Interviewer: What surface of the target does the binder cover?

Designer: Mostly beta strands and an adjoining loop, where aromatic side chains lie among charged ones. The target is a WD40 repeat domain-containing protein from Ignavibacteria, and the binder is a helical miniprotein of 66 residues. All structures and binding effects here are inferred by computation, not observed.

Interviewer: The target sequence is: MNLHKRRIVAYIIGKLYTEKEISKVFDKTTSSYNSITGEVTVSRINVYDTEKNELLTGSGDEKGISLYDFTTAKFIDLKISGEYFDGFDYESQKVFYGDIKENTVSFFDFQDSKHHYYIMVNENESITANMGLLI

The starting binder, our first reference, is: MEELLEAYLRQIVALPLSKKSRGEVVKKFGKASRAWVNGDSDETFNKAMSDFLSVFGDAVDRDVNQ

In silico complex, binder last:
């Protein structure tokens, strides 16, 4: 999956798991913050990256979530099982998996065979994110 | 080896595992995959892979082969 879509998927995972007010994602690979907005519940997902004009929509239940990327017209299948997740990206035709520990999403994508780390930035703690202390 | 790990994860994604079994399988898969990607010792990788295959086999027996 491409860089921008992966950040949004990591945001969705982190928000569903923590159920906190999360407004930014810190991408450790690029050392950058990304502002992401939208609704994230198990039954309804509408997420927009305001900087890249990327929209993902989706719905699901406890068995799985189906996401749709309007930019590529391709689906992403996602399953969250406690602190673990796995899925498939129809654009890249590649599987991915990972885990959530505290406020960090560890994301392995077989598209590039790399670990990517995304820190969920809580609105109440956004002032500490610039110092590399994220929660 | 990377192709084999990818093939296993494709099976995990496609199989109708319960939420509980899926979490345990992905946990053990992730440990084996990380050991390989990080270049851990053969002993560490073989242990992690053996643990994964055991948990995966048990999950398939419970949730797929009833």

What would you anticipate from the binder replacements Leu9Trp, Arg10Tyr and Ile12Asn?

Designer: A large decline in predicted binding. In the reference, Leu9 on helix 1 rests against target Val95, Phe96, Tyr97 and Phe110, Arg10 hydrogen-bonds to the backbone of target Gln93, and Ile12 grazes target Asp86. The variant cannot be placed reliably, so crowding by tryptophan is only a guess.

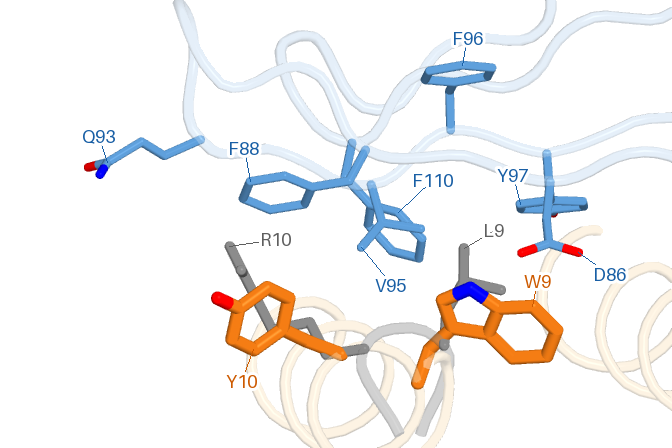
Binder Leu9Trp and Arg10Tyr, with old side chains gray and new ones orange, beside target Gln93, Val95, Tyr97 and Phe110 in blue. In every panel, a dashed line is a polar contact in that particular model; the description keeps to bonds found in a majority of the models.

Interviewer: Your verdict on Pro16Asp with Val26Ile: tighter, looser or the same?

Designer: Tighter, by prediction, and this becomes the reference. Binder loop position 16 has no lasting contact before or after. On helix 2, Ile26 keeps valine's packing against target Tyr84 and Asp86 but loses Tyr97. These contacts do not explain the gain.

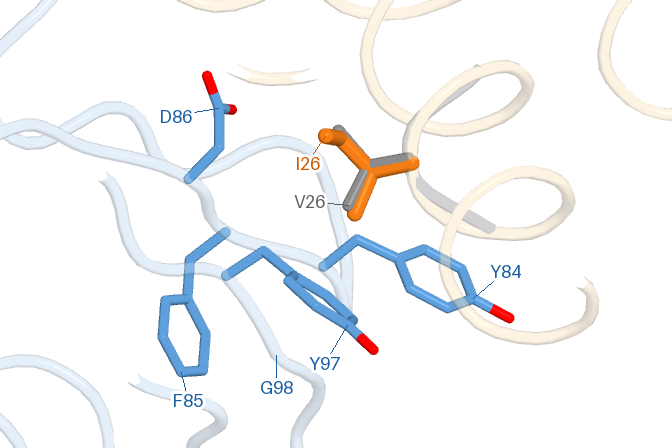
Binder Val26Ile beside target Tyr84, Asp86 and Tyr97.

Interviewer: Would Val13Phe, Ser21Asp and Val64Gln compromise the binder's hold?

Designer: Unlikely; the hold is predicted to tighten, and all three carry forward. Binder Phe13 keeps the backbone hydrogen bond to target Lys79 and the packing on Asp86 and Gly87, while trading Val95 for packing against Asp77, Lys79 and Phe88. Binder positions 21 and 64 make no steady contact, so the ring's wider reach is the likeliest cause, though it is not isolated.

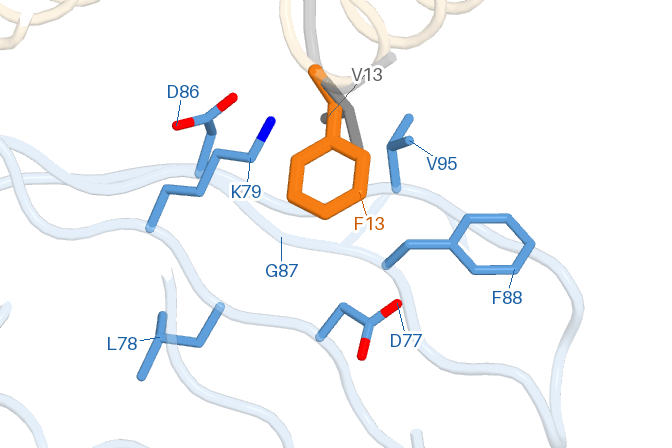
Binder Val13Phe among target Asp77, Lys79, Asp86, Gly87 and Phe88.

Interviewer: Evaluate the effect of Arg22Glu and Phe29Val on affinity.

Designer: Predicted affinity decreases sharply. Binder Arg22 forms a salt bridge with target Asp86, whereas glutamate puts a like charge there. Binder Phe29 lies against target Tyr97 and Phe110, which the smaller valine no longer reaches, and binder Leu9 and Ser33 lose packing too. Repulsion and lost packing may both contribute.

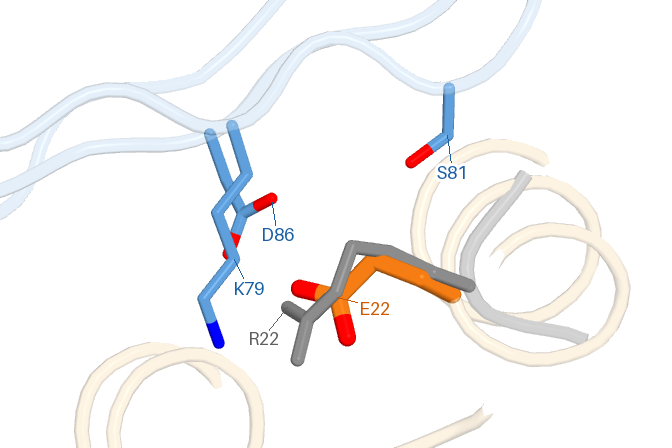
Binder Arg22Glu beside target Lys79, Ser81 and Asp86.

Interviewer: Does the variant with Glu6Ala, Arg34Met and Val37Arg hold on more tightly?

Designer: Seemingly not; its modelled grip loosens greatly. Binder Ala6 cannot keep glutamate's salt bridge to target Lys94. Met34 still touches target His115 but lacks arginine's hydrogen bonds to Ser106, His115 and Tyr117, while Arg37 meets target Phe108 as valine does. Binder Arg10 also loses its hydrogen bond, so missing polar links plausibly account for the decline.

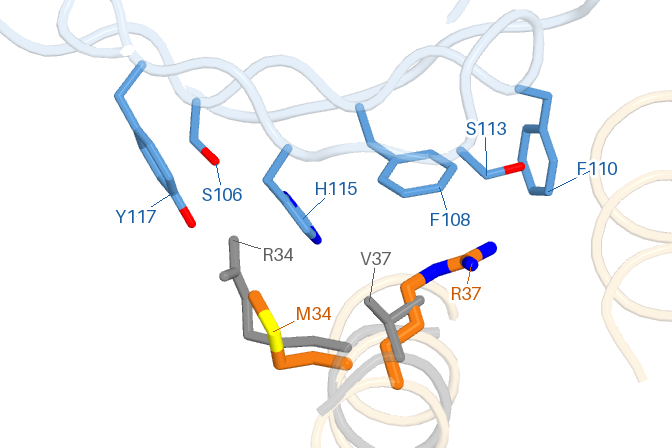
Binder Arg34Met and Val37Arg near target Ser106, Phe108, His115 and Tyr117.

Interviewer: After Glu2Gln, Leu9Asp and Arg10Phe, does the binder attach better?

Designer: No, it is predicted to attach far less well. Binder Asp9 brings a negative charge into a largely nonpolar patch, close to target Asp86, and loses Phe96. Phe10 gains target Phe88 but gives up the bond to Gln93, and Gln2 keeps its hydrogen bond to target Ser113 but leaves Phe110. Burying an acid near another acid seems especially costly.

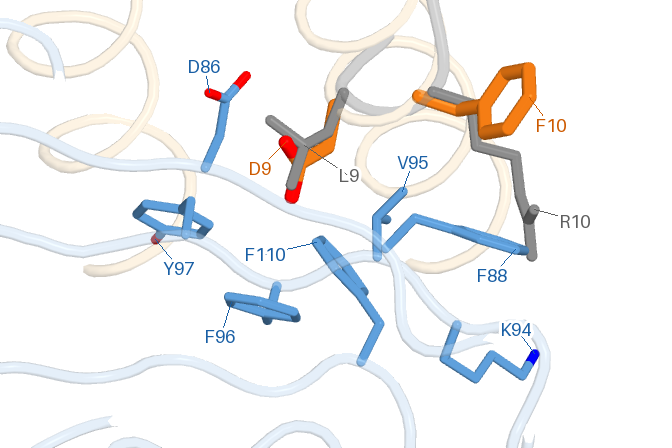
Binder Leu9Asp and Arg10Phe beside target Asp86, Phe88, Val95 and Phe96.

Interviewer: What outcome would you anticipate from Leu9Phe, Arg10Lys and Phe29Leu?

Designer: A decline in computed binding. Binder Phe9 keeps target Tyr97 and Phe110 but loses Val95 and Phe96. Lys10 misses the backbone of target Gln93, and Leu29 has no stable contact. Elsewhere, binder Leu5 and Ser33 lose packing, and Lys19 shifts from target Ser81 to target Glu62. Preserving charge or hydrophobicity is apparently not enough when shape changes.

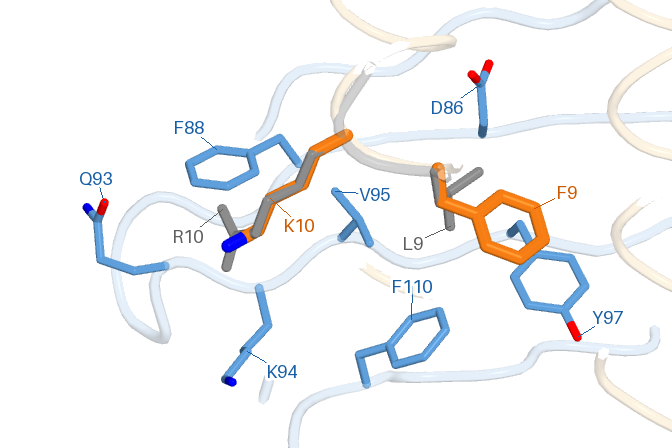
Binder Leu9Phe and Arg10Lys near target Gln93, Val95, Tyr97 and Phe110.

Interviewer: Give a verdict on Phe13Asn, Gly23Asn and Arg34Met: tighter, looser or the same?

Designer: Much looser, by prediction. Binder Asn13 adds a hydrogen bond to target Asp86, and Asn23 adds one to the backbone of target Ser81, with packing on Ser81 and Tyr84. But the ring's broad packing shrinks to target Gly87 alone, and binder Met34 again lacks arginine's hydrogen bonds. The new bonds seem not to repay those losses.

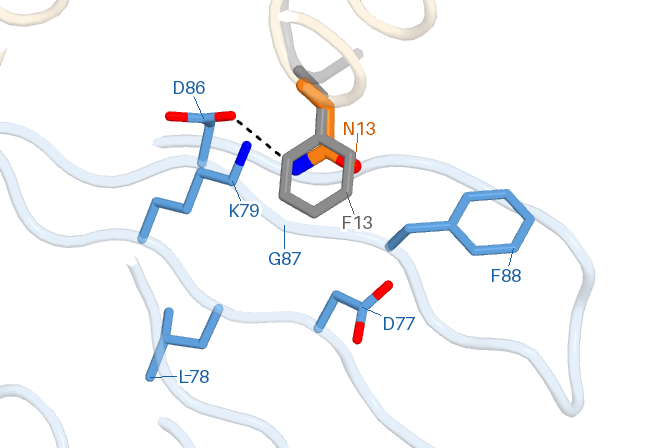
Binder Phe13Asn among target Asp77, Lys79, Asp86, Gly87 and Phe88.

Interviewer: Would Arg10Val, Leu15Glu and Phe29Met compromise the hold?

Designer: Yes, the predicted hold weakens severely. In the reference, binder Arg10 bonds to target Gln93, loop residue Leu15 makes a backbone hydrogen bond to target Lys79, and Phe29 meets target Tyr97 and Phe110. No trustworthy arrangement emerges for the variant, so contacts cannot apportion the loss.

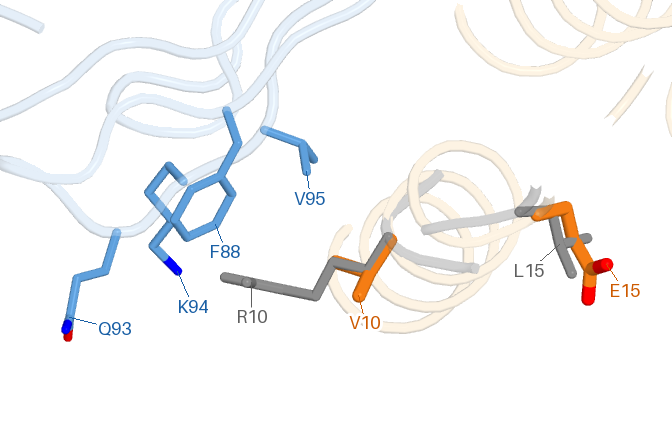
Binder Arg10Val and Leu15Glu with target Phe88, Gln93, Lys94 and Val95.

Interviewer: How do Glu6Leu, Ile12Ser and Val37Arg affect affinity?

Designer: Computed affinity falls steeply, and the binder's placement is again uncertain. Leucine cannot reproduce binder Glu6's salt bridge to target Lys94, and arginine puts a charge where Val37 meets target Phe108. Ile12 only brushes the target. The Glu6Ala trial also pairs loss of that bridge with Val37Arg, so their effects remain entangled.

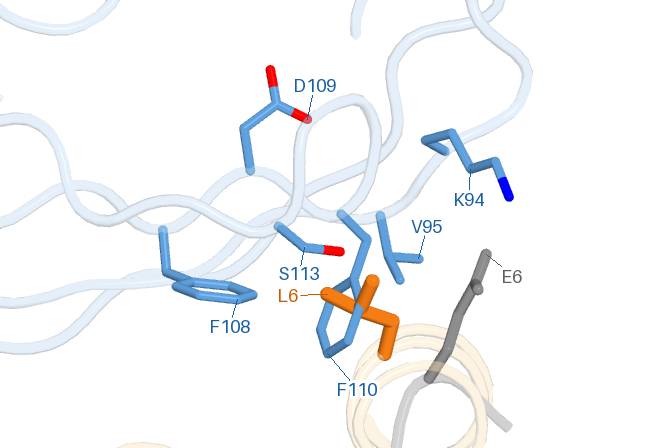
Binder Glu6Leu, laid onto the reference pose, near target Lys94, Val95 and Phe110.

Interviewer: Does the variant with Leu5Phe, Ser33His and Val37Glu hold on more tightly?

Designer: Seemingly yes; predicted binding improves, and this is the new reference. Binder Phe5 meets target Phe110 as leucine does. His33 keeps serine's hydrogen bond and packing with target Tyr97, and its ring also reaches Phe108 and Phe110. Glu37 leaves target Phe108 to lie against His115 and hydrogen-bond to it. Fuller aromatic coverage and the new polar link may both help.

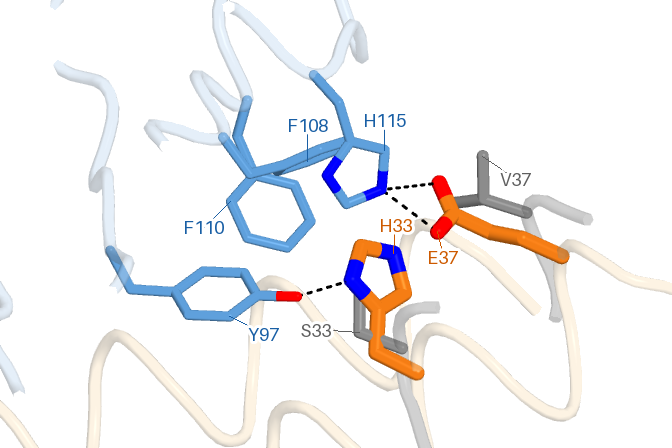
Binder Ser33His and Val37Glu beside target Tyr97, Phe108, Phe110 and His115.

Interviewer: After Glu2Ile and Asp58Lys, does the binder attach better than before?

Designer: No, it is expected to attach about as before, so the reference stays. Binder Ile2 keeps the packing on target Phe110 but drops the hydrogen bond to Ser113, which suggests that bond is dispensable. Binder position 58, on helix 3, has no persistent contact either way.

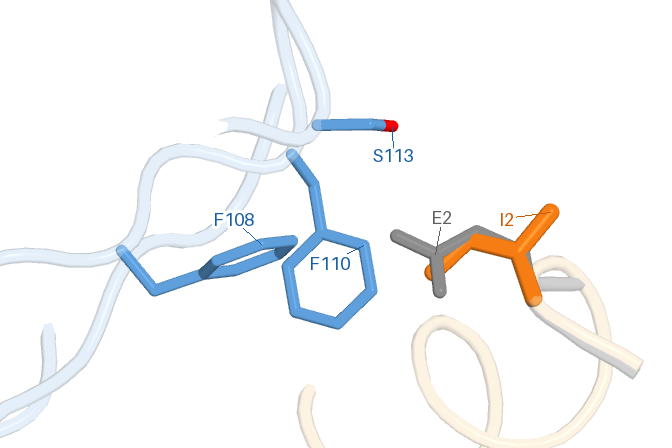
Binder Glu2Ile near target Phe108, Phe110 and Ser113.

Interviewer: What would you anticipate from Phe5Ile, Arg22Trp and Lys27Arg?

Designer: A large predicted decline. Binder Trp22 spreads over more of the target, adding Ile80, Tyr84 and Phe85, but exchanges the Asp86 salt bridge for a hydrogen bond. Ile5 and Arg27 retain target Phe110 and Tyr84 respectively. Meanwhile, binder Leu9 loses target Phe96, and Arg34 loses its bonds to target Ser106 and His115. Extra bulk may unsettle the wider fit without making up for the charge pair.

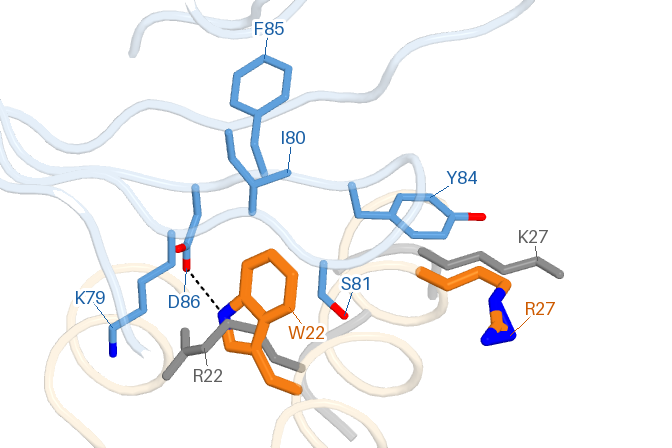
Binder Arg22Trp and Lys27Arg beside target Lys79, Ser81, Tyr84 and Asp86.

Interviewer: Your verdict on Lys27Ile with Gly30Pro?

Designer: Looser, as modelled. Binder Ile27 still touches target Tyr84, and Pro30 rests on target Tyr97, which glycine only skims. Binder Phe13 gains target Leu78, but Arg22 loses target Ser81 and Arg34 its bond to target Ser106. Proline lacks a backbone amide hydrogen and may distort helix 2.

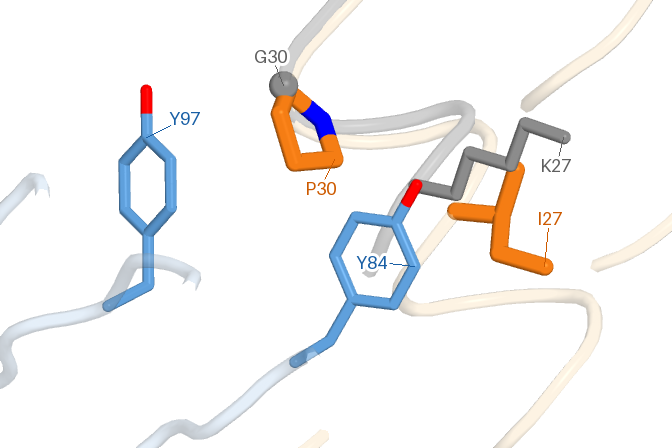
Binder Lys27Ile and Gly30Pro beside target Tyr84 and Tyr97.

Interviewer: Would Leu17Asn, Lys27Tyr and Phe29Leu compromise the hold?

Designer: Yes, the hold is predicted to weaken. Binder loop position 17 has no steady contact either way, and Tyr27 keeps target Tyr84. Leu29 again loses target Tyr97 and Phe110, and Arg34 loses its bond to target Ser106. Those losses seem to outweigh new packing by binder Glu2 and Ile26.

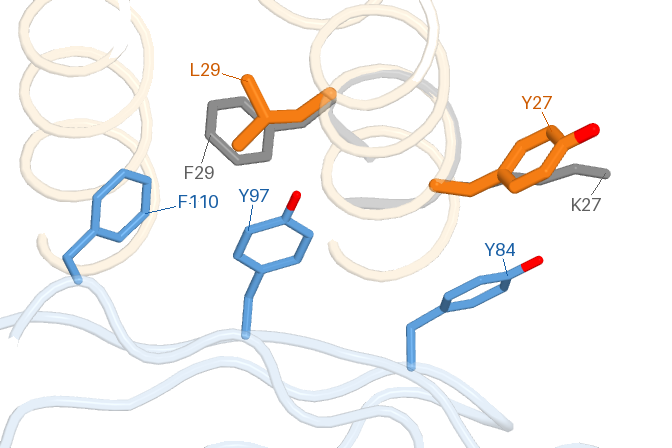
Binder Lys27Tyr and Phe29Leu near target Tyr84, Tyr97 and Phe110.

Interviewer: Evaluate the effect of Ile12Lys and Phe13His on affinity.

Designer: Predicted affinity drops greatly, with no dependable bound structure to inspect. Histidine is more polar than binder Phe13 and may not reproduce its packing around target Gly87 and Phe88. Binder Ile12 hardly meets the target but might support the binder's own fold, so either replacement could be responsible.

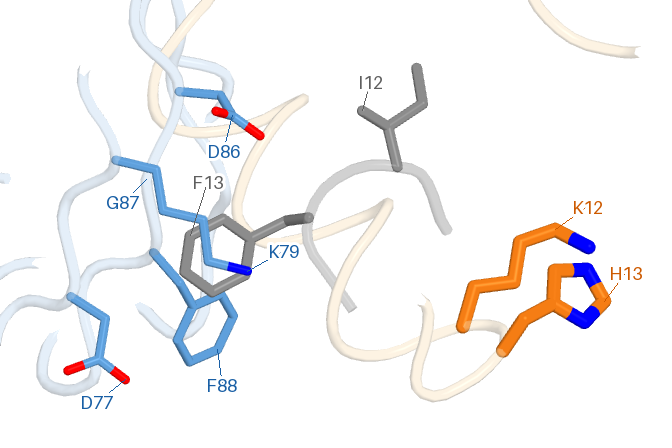
Binder Phe13His and Ile12Lys, laid onto the reference pose, near target Lys79, Asp86 and Phe88.

Interviewer: Which design is best overall?

Designer: The one carrying Leu5Phe, Val13Phe, Pro16Asp, Ser21Asp, Val26Ile, Ser33His, Val37Glu and Val64Gln. It is predicted to bind far better than the start, with a confidently modelled interface in which binder Asp16 also forms a salt bridge to target Lys63.

Its sequence is: MEELFEAYLRQIFALDLSKKDRGEVIKKFGKAHRAWENGDSDETFNKAMSDFLSVFGDAVDRDQNQ

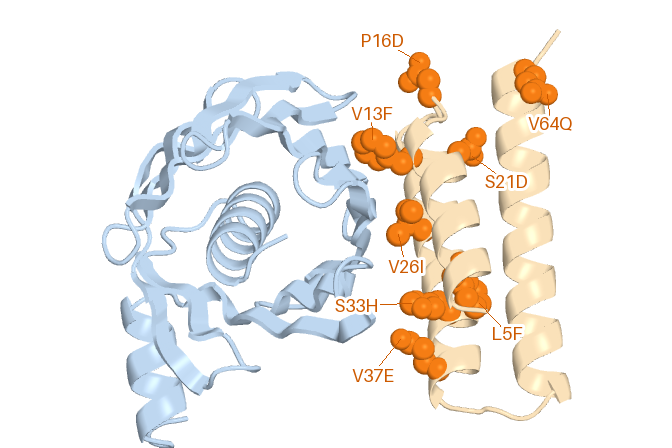
The whole final complex, with the target pale blue, the binder pale orange and side chains that differ from the start as orange spheres.

Interviewer: What does this target want from a binder?

Designer: The predictions favor well-fitted side chains over the target's aromatic patch of Tyr97, Phe108 and Phe110: leucine at binder position 9, phenylalanine at 5 and 29, and histidine at 33. They also favor binder Phe13 across target Gly87 and Phe88, and Ile26 against target Tyr84.

Around that packing, they favor matched polar partners: binder Glu6 with target Lys94, Arg10 with the backbone of target Gln93, Arg22 with target Asp86, Arg34 with target Ser106, His115 and Tyr117, and Glu37 with target His115. Binder positions 2 and 58 look tolerant.

Because the replacements come in groups, each preference is an inference. With that limit, the predictions argue against an acid or a large ring at binder position 9, polar residues at 12 and 13, nonaromatic residues at 29, proline at 30, and giving up Glu6 or the arginines at 10, 22 and 34, even for a side chain that touches more of the target.